# Editing a nanobody against Caulobacter vibrioides ribonuclease 3

The target is the RNase III domain of ribonuclease 3 from Caulobacter vibrioides: VGDLERRIGHRFEDRELLERALTHASVGDGAKKVRDNEVLEFIGDRVLGLLAAEALAQRFPKAKEGELAPRLNALVSRETCARVARKAELGPALRLSASSSKIGGRETDSILAGATEALMAALYQDGG

The starting binder is a nanobody (VHH) of 112 residues: EVQLVESGGGLVQAGGSLRLSCVASGITRKGRFSAWYRQPPGNERDWVATIIFLFSVFADSVKGRFTVSRDNAKNTLYLQMNSLEPEDTATYYCWDYKNQIWGQGTLVTVSS

Folding the sequences together gives this model.
Amino acid sequence: VGDLERRIGHRFEDRELLERALTHASVGDGAKKVRDNEVLEFIGDRVLGLLAAEALAQRFPKAKEGELAPRLNALVSRETCARVARKAELGPALRLSASSSKIGGRETDSILAGATEALMAALYQDGG
Amino acid sequence: EVQLVESGGGLVQAGGSLRLSCVASGITRKGRFSAWYRQPPGNERDWVATIIFLFSVFADSVKGRFTVSRDNAKNTLYLQMNSLEPEDTATYYCWDYKNQIWGQGTLVTVSS
């Protein structure tokens, strides 16, 4: 976890927020008592979308929406988010159920992409 | 008062590397996004890279050669420039989207 913080350039003040961002829904496996990263993923998708849209508008100040939308979609795609997760080595830091881990969940694009978005929300909320 | 100060520029031979730093003072960095731009002599400022938390996007001309990173504890944004070419000669600026401010720039000269 400390190595992850070094790789992303932010040391979390709210450690439980980081732990939650890294906890996949499989850990609860329907138990509802585990604070997993699903709500953070929902929030992070919007944070990423907002910030990416702002960055694109600044980069292309004369572009119309029709020109910006394809760029936004590519920038925030699930493929891009999974690639970001792999570069940051999120897989080893994730908390998954034993069964999900055994079938390769730490390398699954959808799990990794969701973790990226959850971590984005956590960074946003922790001021990182 | 909020300020950005770039450093690390200098003279380097083609093929060499430099690491630029952008230190923010007076800013509470809420991890939104920041950017690097460069202004070649006699030309307009060109976009180099944008950093959005974990994401980074680069201009095609520098893709694969430049990388970005940050250290929030030091309020510092880094630009690592490898395999430098004479065309990379420029004054490099960092830009902070939250405060809408530029740094004063650091000159990079790449000799052939």
């Amino acid at each position: 976890v400390g190595d992850l913080e070094r790789r992303i350039g932010h040391r979390f003040e709210d450690r439980e927020l980081l732990e939650r961002a890294l906890t996949h829904a499989s850990v609860g496996d329907g138990a509802k008592k585990v604070r997993d990263n699903e709500v953070l993923e929902f929030i992070g998708d919007r944070v990423l979308g907002l910030l990416a849209a702002e960055a694109l508008a600044q980069r292309f100040p004369k572009a119309k929406e029709g020109e910006l939308a394809p760029r936004l979609n590519a920038l925030v795609s699930r493929e891009t988010c999974a690639r970001v997760a792999r570069k940051a080595e999120l897989g080893p830091a994730l908390r998954l159920s034993a069964s999900s881990s055994k079938i390769g969940g730490r390398e699954t694009d959808s799990i990794l992409a969701g973790a990226t978005e959850a971590l984005m929300a956590a960074l946003y909320q922790d001021g990182g | 008062e909020v300020q950005l100060v770039e450093s690390g520029g200098g003279l380097v031979q083609a093929g060499g590397s430099l690491r630029l730093s952008c230190v923010a003072s007076g800013i509470t960095r809420k991890g939104r996004f920041s950017a690097w731009y460069r202004q070649p002599p006699g030309n307009e400022r060109d976009w180099v890279a944008t950093i959005i938390f974990l994401f980074s996007v680069f201009a095609d001309s520098v893709k694969g050669r430049f990388t970005v990173s940050r250290d929030n504890a030091k309020n510092t944004l880094y630009l690592q420039m490898n395999s430098l070419e004479p065309e990379d000669t420029a004054t490099y600026y960092c830009w902070d989207y939250k405060n809408q401010i530029w740094g004063q720039g650091t000159l990079v000269t790449v000799s052939s």

The site is mostly helical, with a nonpolar patch that includes target L51, V84, L119, M120 and L123 and a polar flank at E54, Q58 and R59. The binder's CDR2 loop covers the patch, with CDR1 alongside. Residues are numbered sequentially along each chain, not by an antibody scheme.

All structures and binding effects here are computed, and none has been tested experimentally. Each mutant is built on the best design so far, called the current lead, and compared with it.

## Y97F

If the binder takes on Y97F, its predicted engagement with the target is preserved. Y97 in CDR3 has no steady contact, whereas phenylalanine, lacking the hydroxyl, lies against target E54 and Q58. A nonpolar ring may gain little from such polar neighbors. The starting design remains the current lead.

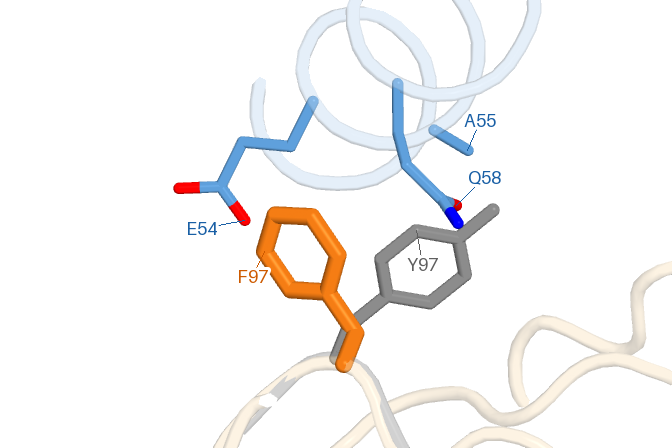
Y97F beside target E54, A55 and Q58, with the old side chain in gray, the new one in orange and target residues in blue. Throughout, dashed lines are the polar contacts of just the one model drawn; only those that persist from model to model count as bonds in the text.

## I52L and F55L

I52L with F55L produces far looser predicted binding than the current lead. In CDR2, I52 rests on target L51 and A52, while F55 reaches L48, T80, C81, V84, T116 and M120. The mutant cannot be placed reliably on the target. Both edits keep nonpolar character but change shape, and their effects cannot be separated here. Neither is kept.

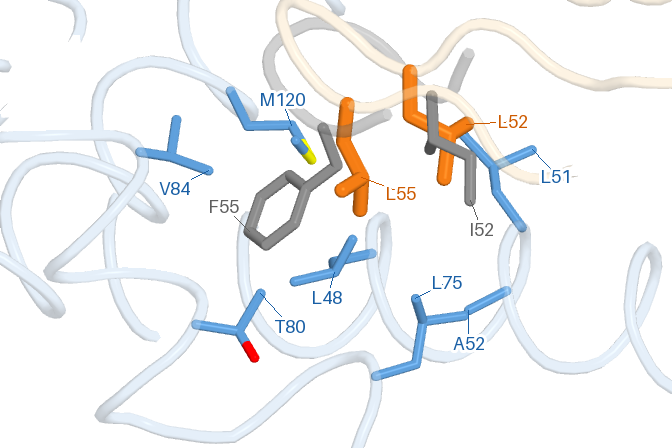
I52L and F55L with target L48, L51, A52, L75, T80, V84 and M120.

## F53L

After F53L, the binder shows a predicted gain in affinity. The CDR2 phenylalanine touches target L51, M120, L123, Y124 and G128, and leucine retains only L51, M120 and L123. Binder L54 also loses target V84. Since contacts shrink, the benefit may come from a smaller side chain settling more comfortably among aliphatic partners. This mutant becomes the current lead.

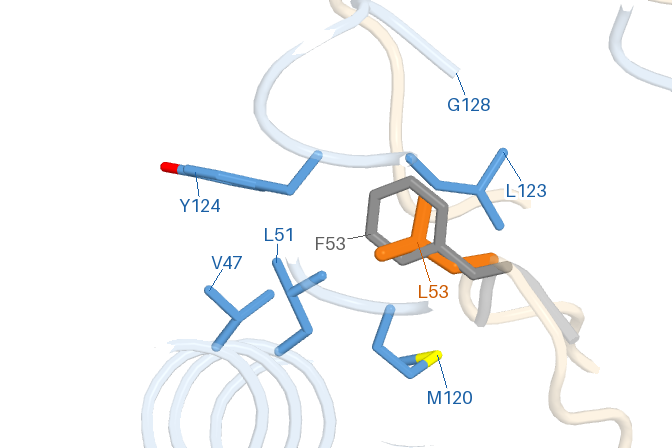
F53L with target V47, L51, M120, L123, Y124 and G128.

## L53D, L54Y and V57Q

With L53D, L54Y and V57Q, engagement is expected to be severely impaired. In the current lead, L53 and L54 share target M120 and L123, L54 also meets I8 and L119, and V57 grazes L75. The mutant has no dependable bound position. A charge, a bulky phenol and an amide all plausibly suit this oily surface poorly, though none can be singled out. All are discarded.

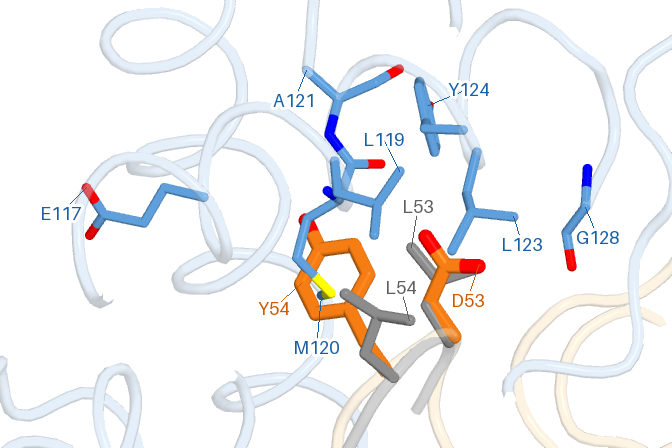
L53D and L54Y laid onto the earlier design's pose, near target L119, M120, L123 and Y124.

## I52F

I52F produces much looser modeled binding than the current lead. Isoleucine sits against target L51 and A55, and with phenylalanine no convincing complex forms. The ring may be too large for this spot against the helix. I52 stays.

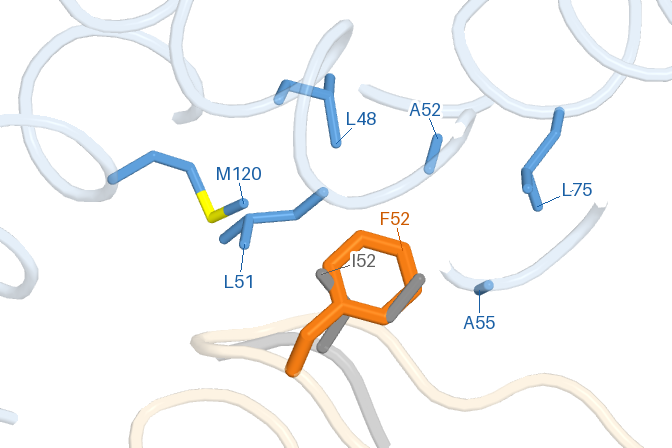
I52F with target L48, L51, A52, A55, L75 and M120.

## S56T

After S56T, the binder shows a large predicted loss in affinity. S56 makes no steady target contact, yet the mutant's placement becomes uncertain, so contacts do not explain the result. Threonine's extra methyl group might disturb the shape of CDR2. S56 stays.

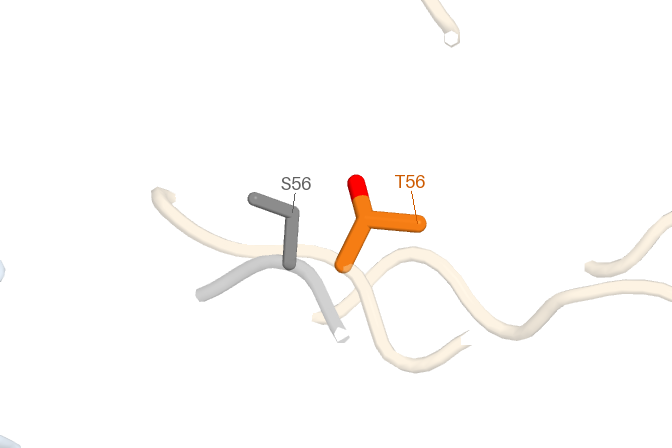
S56T, with no target residue close enough to be drawn.

## I52S

If the binder takes on I52S, its engagement will likely be greatly impaired. Small, polar serine replaces the side chain that covers target L51 and A55, and no reliable complex remains. With both a larger and a smaller residue faring badly, the position appears to need isoleucine's particular size and shape. The edit is dropped.

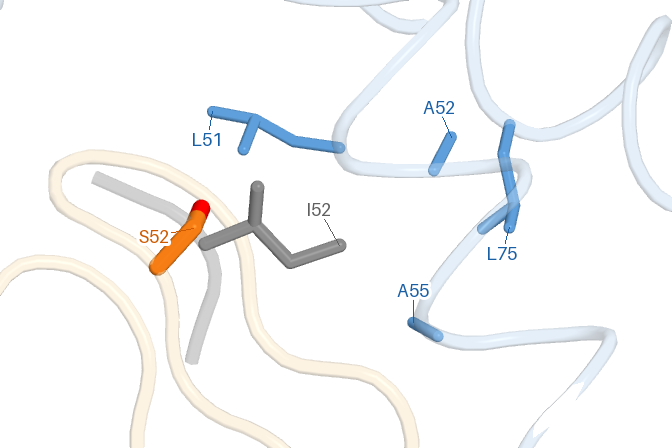
I52S with target L51, A52, A55 and L75.

## R29V and F55L

R29V with F55L produces far looser predicted binding. R29 in CDR1 has no steady target partner, while F55 lies in the patch around target T80, V84 and M120. The mutant has no trustworthy pose from which to read new contacts, and either edit could be responsible. The current lead is unchanged.

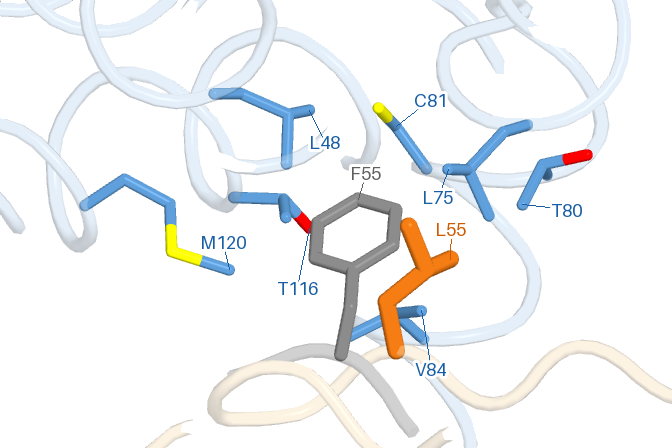
F55L with target L48, L75, T80, C81, V84, T116 and M120.

## R29L

After R29L, predicted affinity falls steeply. The complex becomes uncertain although no steady contact is removed, so the cause is unclear. A nonpolar residue here may upset CDR1, which could also account for the mutant carrying R29V. R29 stays.

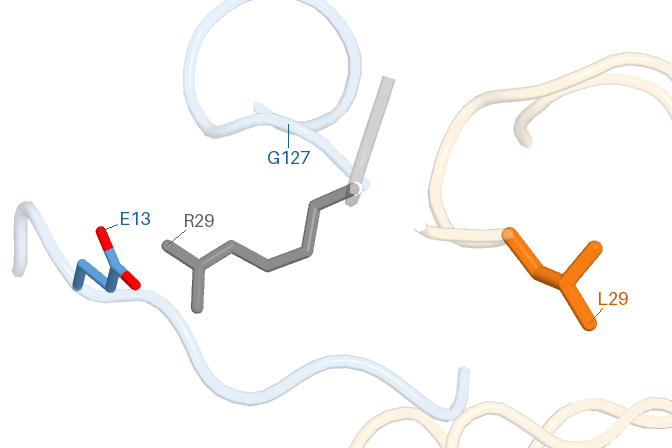
R29L laid onto the earlier design's pose, near target E13 and G127.

## F33L and F55L

If the binder takes on F33L and F55L, its engagement will likely be greatly enhanced. In CDR1, F33 lies on target E54, A55 and Q58, whereas L33 turns to L51, a better chemical match. L55 keeps target T80 and V84 and adds L75, giving up L48, C81, T116 and M120.

Elsewhere, binder R32 takes over from R70 in hydrogen bonding to the target's G128 backbone. Binder L53 gains target Y124 and V57 settles on L75, while W95 leaves Q58. The smaller side chains may let the loops seat better together. Both are carried forward, and the success of this pair suggests that F55L's earlier results depended on the residues accompanying it.

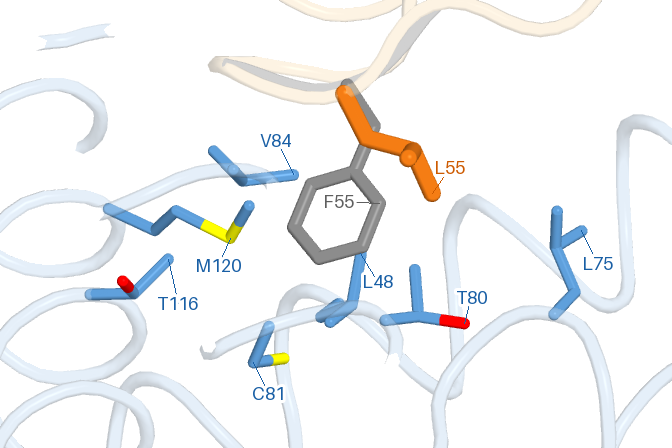
F55L with target L48, L75, T80, C81, V84, T116 and M120.

## R32Y, L54I and Y97N

R32Y, L54I and Y97N together produce tighter predicted binding than the current lead. R32 hydrogen bonds to target Y124 and the G128 backbone. Y32 instead bonds to the Y124 backbone and lays its ring against L51 and Y124. I54 keeps target I8, L119 and M120 but trades L123 for V84. Y97, by now resting on target A55 and Q58, gives way to an asparagine that hydrogen bonds to E54.

Binder L33 also moves from target L51 to E54 and A55, and W95 regains Q58, while L53 loses Y124 and R70 loses G9. An amide suits the acidic E54 and isoleucine suits the nonpolar patch, but the credit cannot be divided. All three edits enter the current lead.

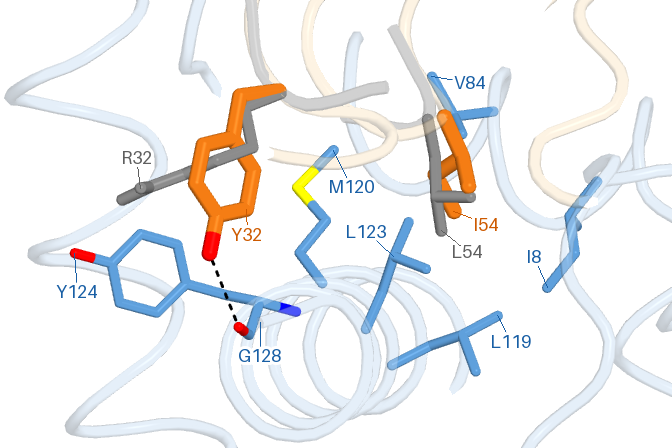
R32Y and L54I with target I8, V84, L119, M120, L123, Y124 and G128.

## R29S, L55V and S56M

After R29S, L55V and S56M, the binder shows a predicted loss in affinity. V55 keeps target V84 and meets M120 but no longer reaches L75 or T80. M56 loses serine's faint contact with target K87, position 29 remains without a partner, and binder Y32 gains G127. Valine may be too short, although any of the edits could contribute. None is kept.

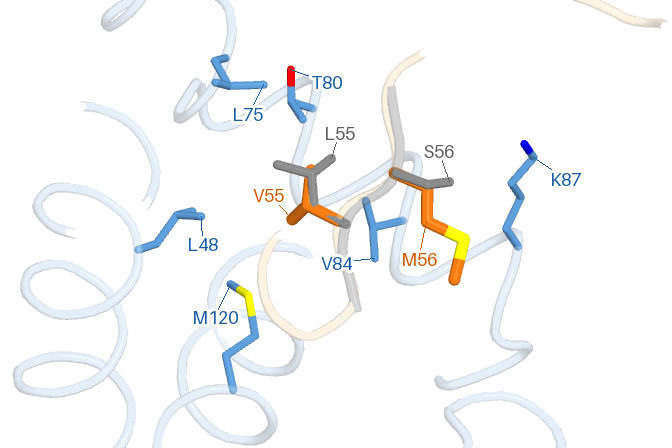
L55V and S56M with target L48, L75, T80, V84, K87 and M120.

## S56R

With S56R, engagement is expected to be impaired. Arginine finds no steady partner, and the binder shifts. Its Y32 gains target M120 and L123 but loses the hydrogen bond to Y124, L33 leaves E54 and A55, and G31 forms a backbone hydrogen bond with G128. Repulsion from target K87 is possible, but every mutant with a larger residue here fares worse, suggesting a constraint on size. S56 stays.

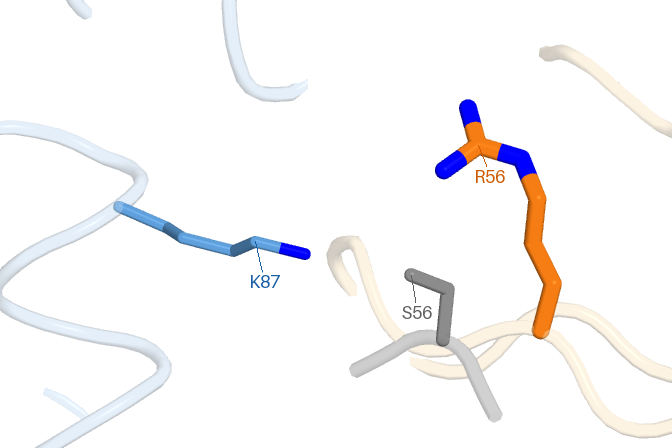
S56R beside target K87.

## Y32Q

Y32Q produces predicted binding about equivalent to that of the current lead. Glutamine still rests on target Y124 but loses the backbone hydrogen bond and the contact with L51. Binder L33 picks up L51, perhaps compensating. The ring therefore seems dispensable, though with no gain, Y32 is retained.

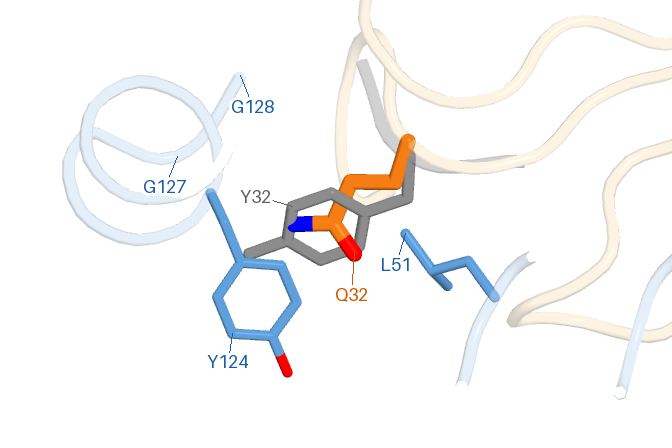
Y32Q with target L51, Y124, G127 and G128.

## L55F

After L55F, the binder shows a predicted loss in affinity. Phenylalanine keeps target L75, T80 and V84 and adds M120, so the extra contact brings no benefit. This reversal isolates position 55 and favors leucine in the present background, possibly because the ring crowds the patch. L55 stays.

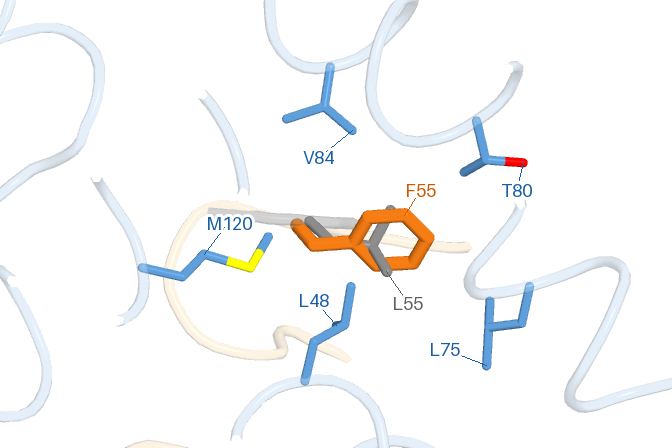
L55F with target L48, L75, T80, V84 and M120.

## L53P

If the binder takes on L53P, its engagement will likely be severely impaired. Leucine bridges target L51, M120 and L123, and the mutant has no credible bound position. Proline has less reach and restricts the backbone, so it may both uncover the patch and distort CDR2. The edit is dropped.

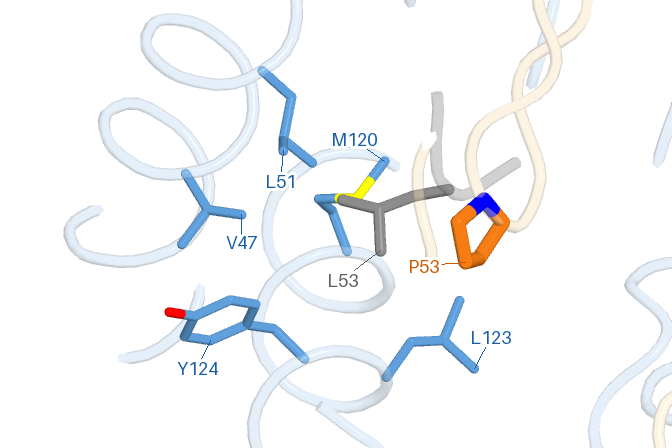
L53P with target V47, L51, M120, L123 and Y124.

## The overall best design

The best design carries R32Y, F33L, F53L, L54I, F55L and Y97N. It has a confidently modeled interface and is predicted to bind far better than the starting nanobody.

Its sequence is: EVQLVESGGGLVQAGGSLRLSCVASGITRKGYLSAWYRQPPGNERDWVATIILILSVFADSVKGRFTVSRDNAKNTLYLQMNSLEPEDTATYYCWDNKNQIWGQGTLVTVSS

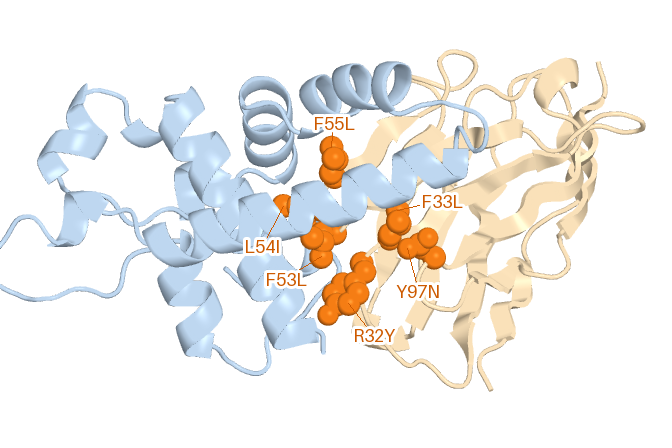
The whole final complex, with the target in pale blue, the binder in pale orange and side chains that differ from the start as orange spheres.

## What this target wants from a binder

The predictions favor medium-sized aliphatic side chains in CDR2. Binder I52 covers target L51 and A52, L53 spans L51, M120 and L123, I54 meets I8, V84, L119 and M120, and L55 meets L75, T80 and V84. Leucine outperforms phenylalanine at 53 and, in the final background, at 55, despite touching less of the target.

The rim accepts more varied chemistry. Tyrosine or glutamine at binder position 32 can lie against target Y124, and L33 rests on E54 and A55. Binder N97 and Y37 hydrogen bond to target E54 and Q58 respectively, W47 and W95 lie against R59 and Q58, and N72 bonds to G9 and H10. These rim residues, apart from position 32, have not been shown individually to be required or dispensable.

The predictions argue against replacing I52, putting proline at 53, or bringing charged and polar groups into the CDR2 patch. They also favor keeping a small serine at 56 and avoiding nonpolar replacements for R29, even though both positions have little or no contact with the target.